# Editing a nanobody against a Fusobacteriaceae nucleotidyltransferase domain protein

The target was a nucleotidyltransferase domain-containing protein from Fusobacteriaceae, possibly just one domain of it. Its site was largely helical, with hydrophobic side chains set among acidic ones and loops alongside.

Target sequence: MFGLEKRSEEELRAILILHGVEKAVIFGSRGSKKYKKTSDIDIAVFGDFTSTEINLMRWDIEESRIIYFVDLVHFEKVTDEEFKKSILEGKEFKIY

Starting nanobody: QVQLQESGGGLVQAGGSLRLSCAASGNTSSIKATGWYRQAPGKEREFVAAINRDGRTYYADSVKGRFTISRDNAKNTVYLQMNSLKPEDTAVYYCASTKLFYWGQGTQVTVSS

Computed backbone of the complex, before any changes:
């Protein structure tokens, strides 16, 4: 569905699980059926997280064997309504 | 600060079973999920299984149906029940709370053919 390399997808999921994420959405080009393999991952995480907790997730992703550039967004901190809408139109990244 | 201690490793024949334990101490209320990773000699560390505070579980494809992760909240301990063991399961097994921040010392599992 997302066209992600399987090892990278599993590693991303494991990182999010260990940080307590239960809901995430892939949005942008990867959230549609017509994506290209070389696109970066845009992923929003939902939940009550501090900025420190979000930055720790970003750090783990950057140090991982995930081959993509991941742009991780904390949904609850987004203020732009058009951006919120685009995230909500994305596709669920199944955690469990 | 959280400390994790793995135990339960050993030598077992293929087809056999082991149960690993991950005991947590310290500020255990900060733990959001506990996971198991493993690393064989000369290989990359790989994810095995995880369980969150609510008891929801996730497994790597290579262990699904053979391994079961569970938790005893009263003991602050997470278990990995490993059944139908294969030689390729031979590794040092680590439990972790956050991939980079809390790791145990590891416990060796050796599966003989």
């Amino acid at each position: 569905m997302f066209g992600l390399e399987k090892r990278s997808e599993e590693e991303l999921r494991a990182i999010l699980i260990l940080h307590g994420v239960e809901k995430a959405v892939i949005f942008g080009s990867r959230g549609s059926k017509k994506y290209k393999k070389t696109s970066d991952i845009d992923i929003a995480v939902f939940g009550d997280f501090t900025s420190t907790e979000i930055n720790l997730m970003r750090w783990d992703i950057e140090e991982s064997r995930i081959i993509y550039f991941v742009d991780l967004v904390h949904f609850e901190k987004v203020t732009d309504e058009e951006f919120k809408k685009s995230i909500l139109e994305g596709k669920e990244f199944k955690i469990y | 600060q959280v400390q994790l201690q793995e135990s339960g490793g050993g030598l077992v024949q293929a087809g056999g079973s082991l149960r690993l334990s991950c005991a947590a101490s310290g500020n255990t209320s900060s733990i959001k999920a506990t996971g198991w990773y493993r690393q064989a000699p000369g290989k990359e560390r790989e994810f095995v299984a995880a369980i969150n505070r609510d008891g929801r579980t996730y497994y790597a494809d290579s262990v699904k149906g053979r391994f079961t992760i569970s938790r005893d909240n009263a003991k602050n301990t997470v278990y990995l029940q490993m059944n139908s063991l294969k030689p390729e399961d031979t590794a040092v097994y680590y439990c972790a709370s956050t991939k980079l921040f809390y790791w145990g010392q590891g416990t060796q599992v050796t599966v003989s053919s």

Numbering runs sequentially along each chain, not by an antibody scheme. All structures and binding effects were computed, not measured.

At the start, the binder's CDR1 lay against target I17 to G20, CDR2 reached E10, E22 and Y96, and CDR3 met E11, I15 and the helix carrying D60. Each design was compared with its parent, the best design up to then.

## R56L

Binder R56, in CDR2, formed a salt bridge with target E22 and lay against Y96. With leucine there, predicted binding improved, and the edit was carried forward. The salt bridge went but the Y96 contact stayed, suggesting that a nonpolar partner for this ring was worth more than the charge pair.

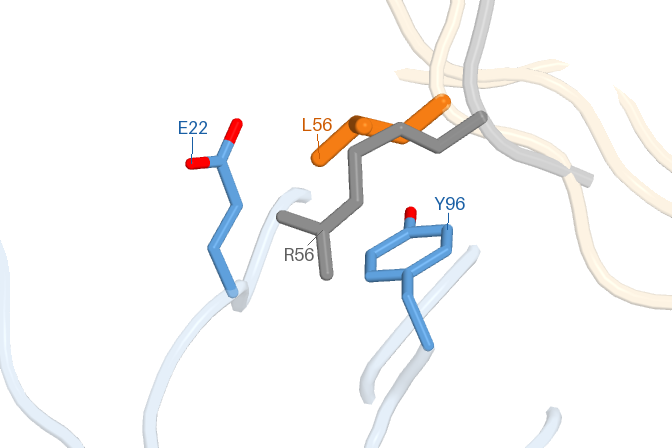
R56L near target E22 and Y96, with the old side chain gray, the new one orange and target residues blue. Throughout, dashed lines are the polar contacts of just the one model drawn; only those that persist from model to model count as bonds in the text.

## K99P and L100R

In CDR3, K99 paired with target E11, L100 rested on D60 and E63, and both made backbone hydrogen bonds to D60. Together, the edits were predicted to be very damaging. No reliable pose emerged. Proline lacks a backbone NH and may have disrupted the loop, though arginine could share the blame.

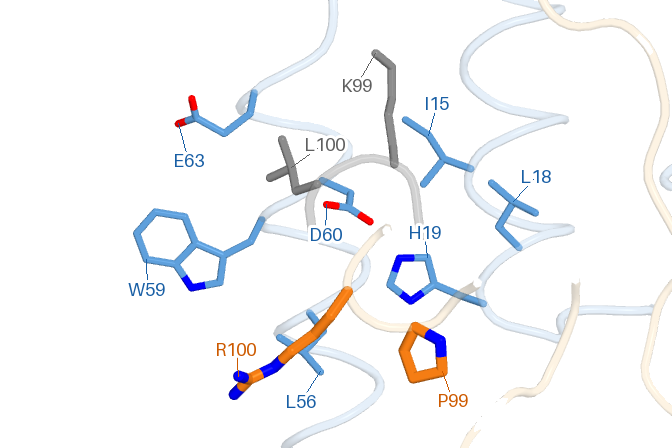
K99P and L100R, laid onto the parent's pose, near target I15, W59, D60 and E63.

## L56T and T98L

Binder L56 touched target Y96, and T98 in CDR3 touched H19. Predicted affinity decreased sharply. L98 still met H19, but T56 found no steady partner, and CDR2 lost hydrogen bonds to target E10 and E22. Threonine may have been too short, although neither edit was isolated.

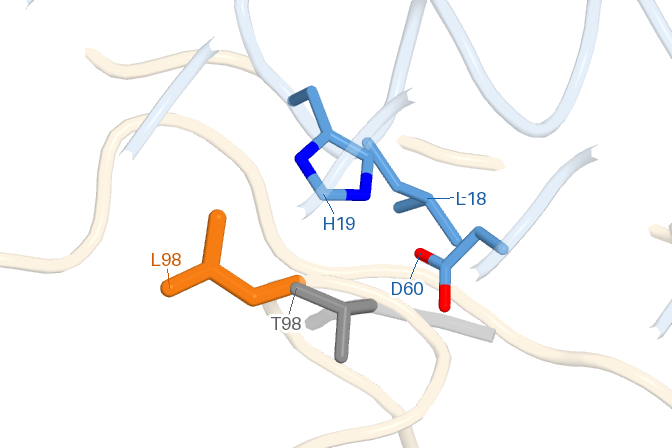
T98L beside target L18, H19 and D60.

## K32I and N52S

K32 in CDR1 lay along target H19 and G20 and formed a salt bridge with E53, while N52 in CDR2 hydrogen-bonded to E22 and touched Y96. The modelled interaction got far weaker. The complex could not be placed with confidence, perhaps because polar anchors in both loops were changed at once.

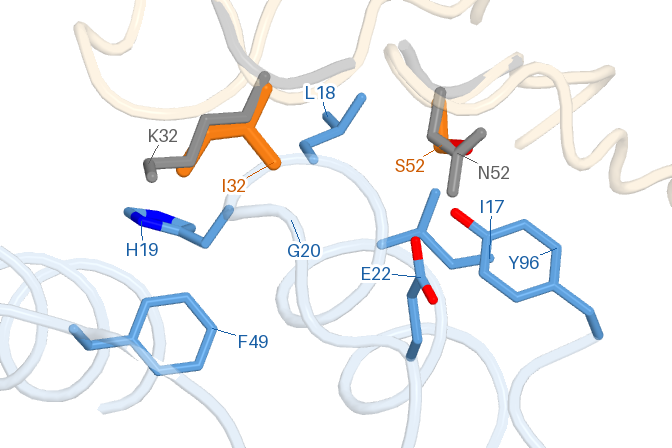
K32I and N52S, laid onto the parent's pose, near target H19, G20, E22 and Y96.

## L100H

Binder L100 sat against target D60 and E63, its backbone bonded to D60. Histidine left predicted binding essentially unchanged, and the parent was retained. H100 leaned on target W59 instead, a ring contact that may have offset those lost.

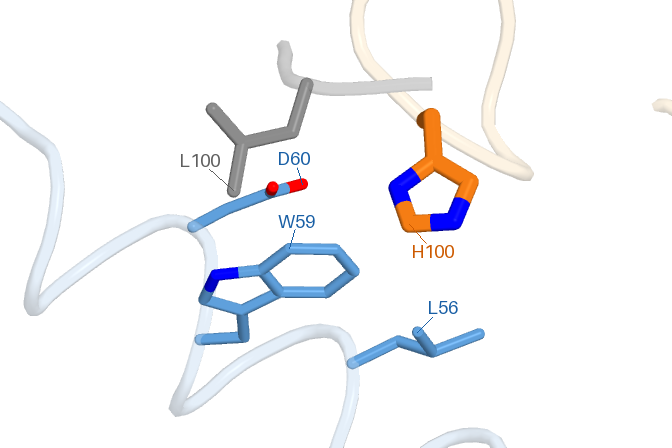
L100H near target L56, W59 and D60, with the old binder laid onto the new pose.

## T34S and L56M

T34 in CDR1 only grazed target L18, and binder L56 met Y96. This pair was predicted to be harmful. Both replacements kept those contacts, but binder N52 and Y58 lost their hydrogen bonds, and binder D61 approached the like-charged target E10. Either edit could have unsettled CDR2.

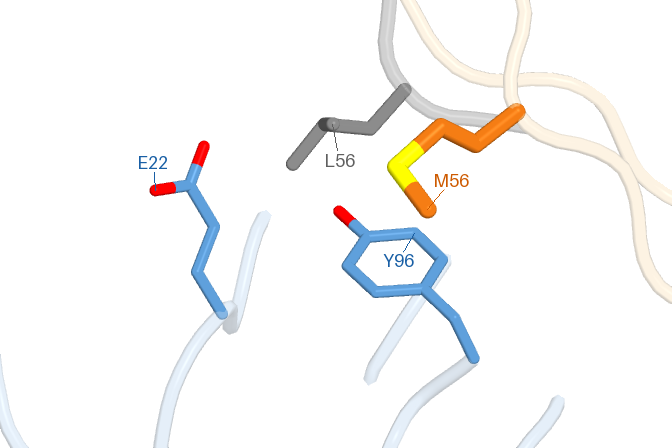
L56M beside target E22 and Y96.

## L100W

Tryptophan replaced the CDR3 leucine that contacted target D60 and E63. Predicted affinity decreased. W100 settled against target L56 without the backbone bond to D60, and CDR2 lost hydrogen bonds to E10 and E22. Since histidine was tolerated, the larger ring may have shifted the whole binder.

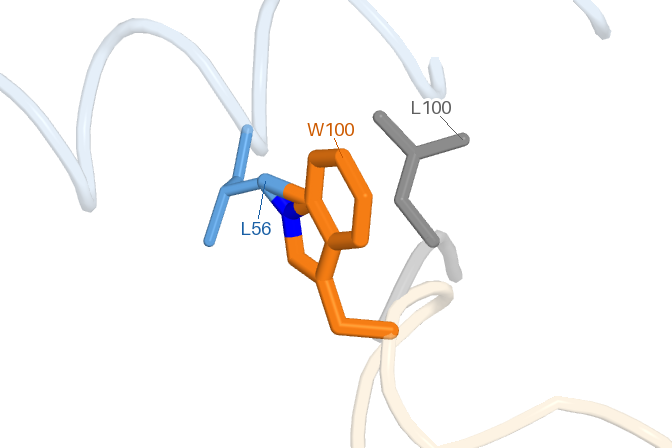
L100W near target L56, with the old binder laid onto the new pose.

## A50L

Binder A50, in CDR2, made only glancing contact with target I17. Leucine was predicted to be severely damaging. No dependable pose was found, so the cause was uncertain, but the gap beside the target helix may have fitted only a small side chain.

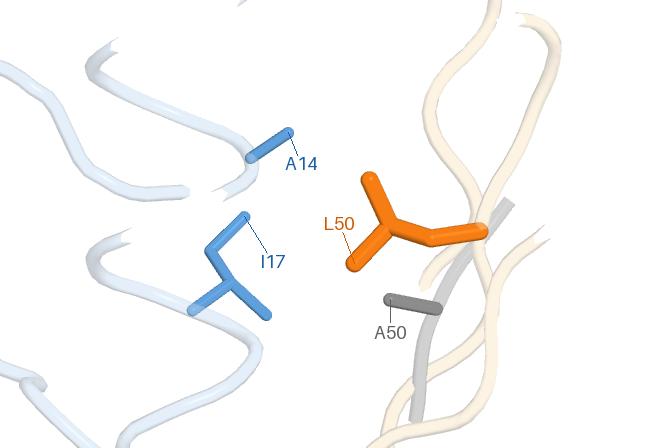
A50L beside target A14 and I17.

## K99Y

Binder K99 held a salt bridge to target E11 and a backbone hydrogen bond to D60. The modelled interaction got stronger with tyrosine, and this design became the parent. Y99 kept the backbone bond, hydrogen-bonded to E11 and nestled against E11, I15, D60 and S64. Its ring probably filled the space between the helices while preserving a polar link to the acid.

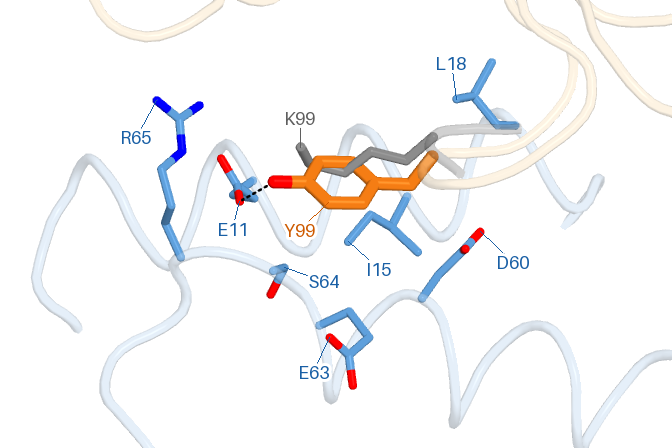
K99Y among target E11, I15, D60 and S64.

## D54G and Y99P

D54 in CDR2 sat near the like-charged target E22, while Y99 spanned E11, I15, D60 and S64. Predicted binding was greatly reduced. As with the earlier proline design, no trustworthy pose appeared. That cast suspicion on P99, though it was never tried alone.

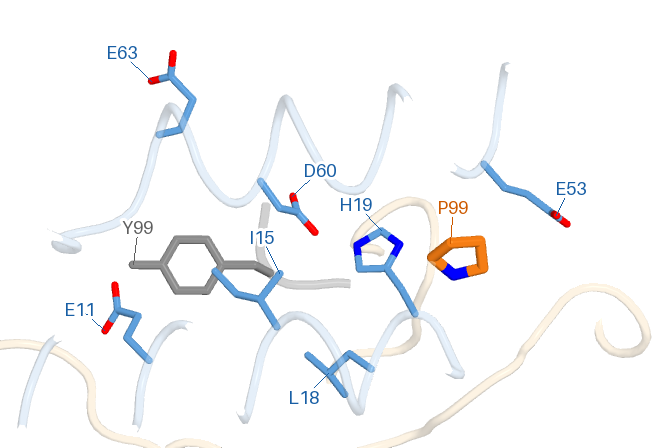
Y99P, laid onto the parent's pose, near target E11, I15 and D60.

## Y58N

Y58 in CDR2 hydrogen-bonded to target E10 and lay across R13, I17 and Y96. Asparagine was predicted to be harmful. N58 retained only the I17 contact, presumably being too short to cover the patch or reach E10.

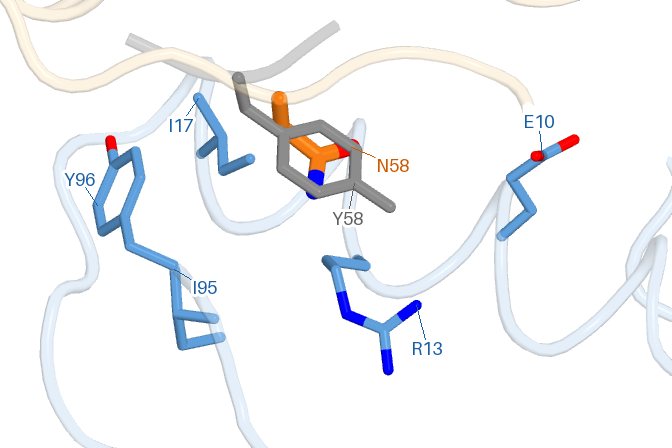
Y58N near target E10, R13, I17 and Y96.

## Y58T

Threonine replaced the same binder tyrosine, with its contacts to target E10, R13, I17 and Y96. Predicted affinity decreased steeply. T58 touched only Y96, and binder Y99 lost its hold on E11 and S64 and its backbone bond to D60. The ring at 58 may therefore have helped seat CDR3 too.

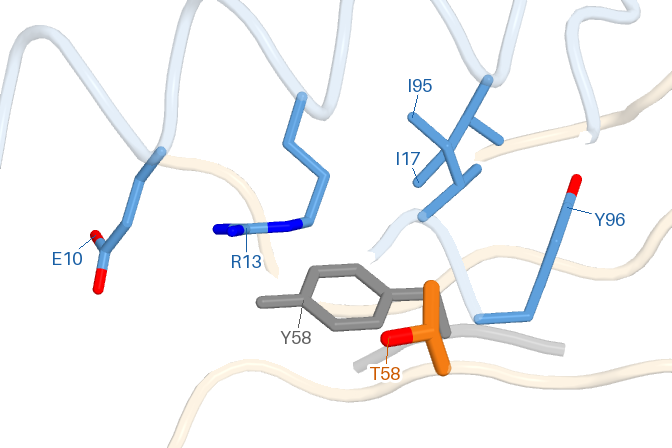
Y58T near target E10, R13, I17 and Y96.

## Y58N and T98L

Binder Y58 linked target E10, R13, I17 and Y96, while T98 now just brushed L18, H19 and D60. The modelled interaction became much weaker. N58 touched I17 and bonded to the backbone of target I95. L98 gained nothing, and neighbouring Y99 swung from E11 and I15 toward target H19 and L56. The loss exceeded that from Y58N alone, suggesting that bulk at 98 displaced CDR3.

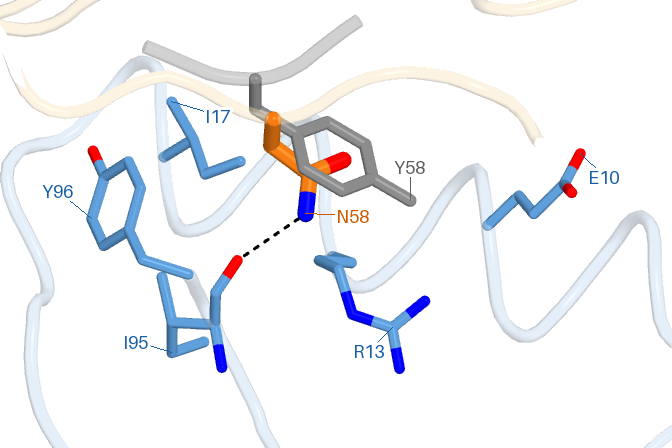
Y58N near target E10, R13, I17, I95 and Y96.

## Y99I

Binder Y99 bonded to target E11 and D60 and touched I15 and S64. With isoleucine, predicted binding was reduced. I99 met only target L56, and binder L100 lost E63. Hydrophobicity alone seemed insufficient here, since isoleucine lacks the reach and polar tip of tyrosine or lysine.

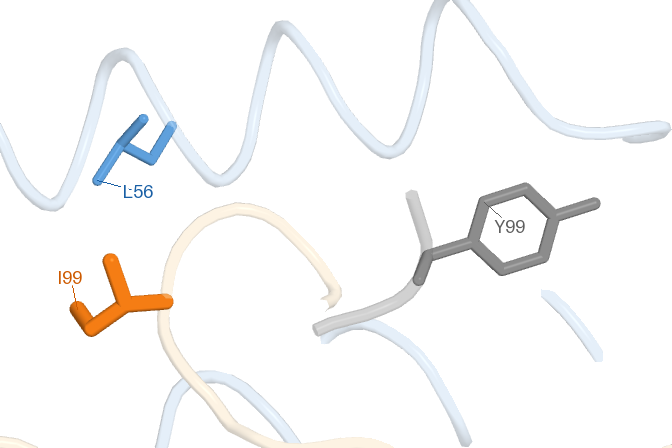
Y99I near target L56, with the old binder laid onto the new pose.

## D54K and T98S

Binder D54 faced the negative charge of target E22, and T98 skimmed L18, H19 and D60. The pair was predicted to be advantageous, and both edits were kept. K54 formed a salt bridge with E22, although binder N52 lost its bond to that residue and D61 lost a salt bridge with target K6. S98 remained peripheral. Turning repulsion into attraction was the likeliest explanation, but the edits were not separated.

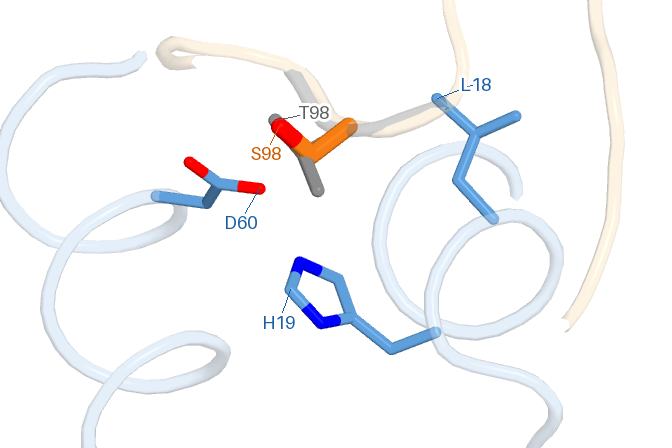
T98S beside target L18, H19 and D60.

## K32H and S97K

Binder K32 touched target H19 and G20 and paired with E53, while S97 in CDR3 scarcely reached L18. Predicted affinity decreased markedly. H32 kept the H19 and G20 contacts but not the salt bridge, and K97 added none. The missing charge pair, or a lysine crowded beside hydrophobic L18, could have been responsible.

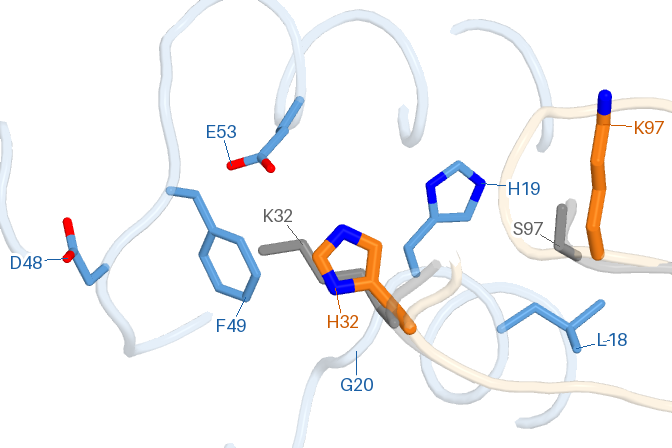
K32H and S97K near target L18, H19, G20 and E53.

## A96L

Binder A96, at the base of CDR3, was at the edge of contact with target L18. Leucine was predicted to be highly damaging. L96 gained no contact, while binder Y99 and L100 both lost their backbone bonds to D60. The extra bulk probably bent the loop from its base.

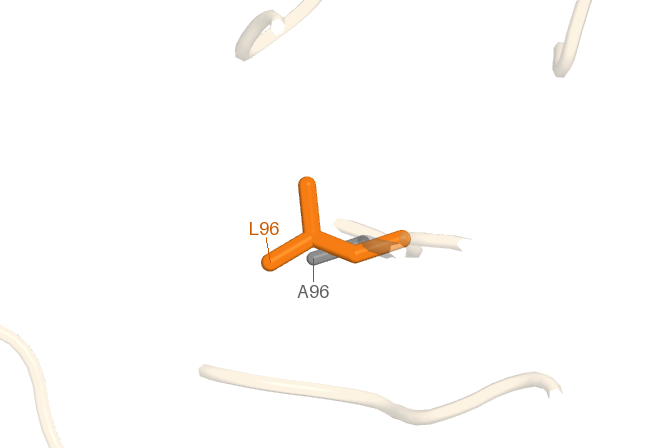
A96L, with no target residue close enough to be drawn.

## L56I and Y99F

Binder L56 rested on target Y96, and Y99 bridged E11, I15, D60 and S64. The modelled interaction got substantially weaker. I56 stayed on Y96, but F99 moved to target E53. Losing the hydroxyl that could bond to E11 plausibly freed the ring, though isoleucine may have contributed.

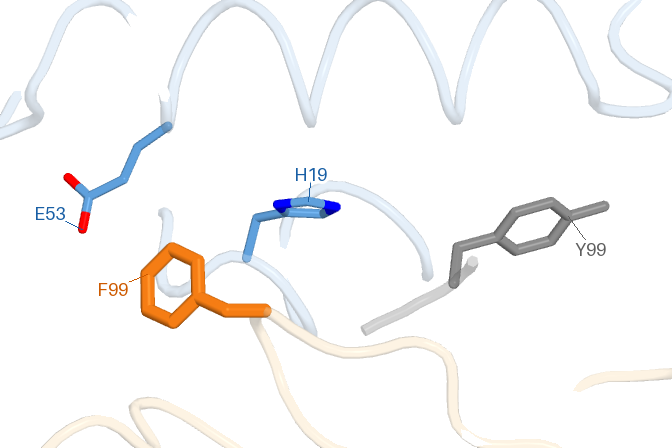
Y99F near target H19 and E53, with the old binder laid onto the new pose.

## L56F

The binder's leucine against target Y96 was changed to phenylalanine. Predicted binding was reduced. F56 still touched Y96, and binder D61 regained its salt bridge with target K6, so the contacts did not explain the loss.

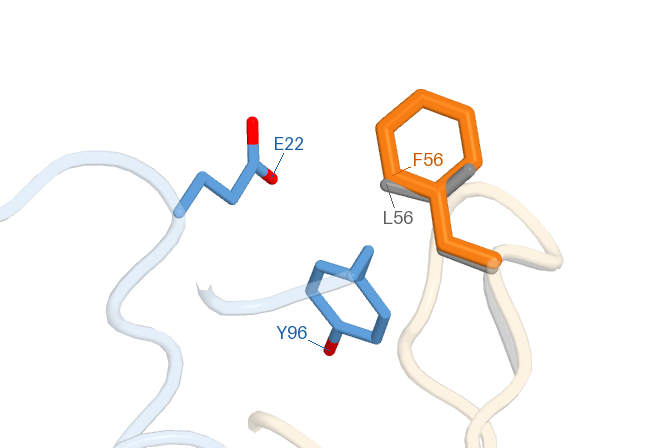
L56F beside target E22 and Y96.

## The final design

The best design carried D54K, R56L, T98S and K99Y. Its predicted binding was greatly improved over the start, and its interface was modelled with confidence.

Final nanobody: QVQLQESGGGLVQAGGSLRLSCAASGNTSSIKATGWYRQAPGKEREFVAAINRKGLTYYADSVKGRFTISRDNAKNTVYLQMNSLKPEDTAVYYCASSYLFYWGQGTQVTVSS

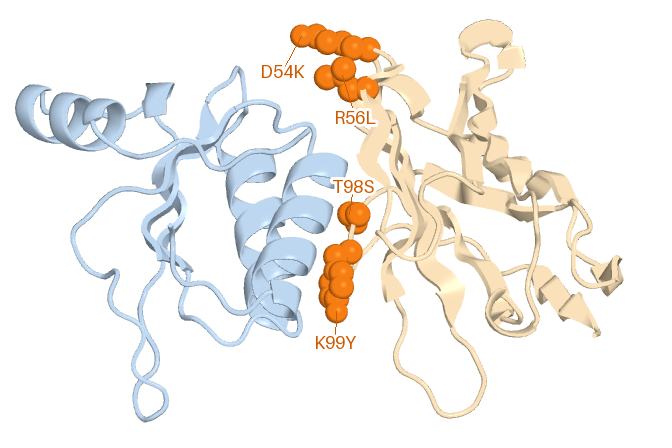
The final complex, with the target pale blue, the binder pale orange and side chains that differ from the start as orange spheres.

## What this target wants from a binder

The predictions favored tyrosines at binder positions 58 and 99, each combining broad contact with a hydrogen bond to a glutamate, target E10 and E11 respectively. Leucine was the preferred partner at 56 for target Y96, while leucine or histidine served at 100, near W59 and D60.

The best model also placed binder K32 against target E53, K54 against E22 and N52 against Y96, although none was tested alone. Framework residues Y37, F47 and E44, never edited, met target L18, A14 and R65.

The predictions favored keeping binder positions 50 and 96 small, and probably 98 too, even though they made little contact. They argued against shortening Y58, placing tryptophan at 100, using a purely hydrophobic residue or proline at 99, and disturbing the CDR3 backbone where it bonded to target D60.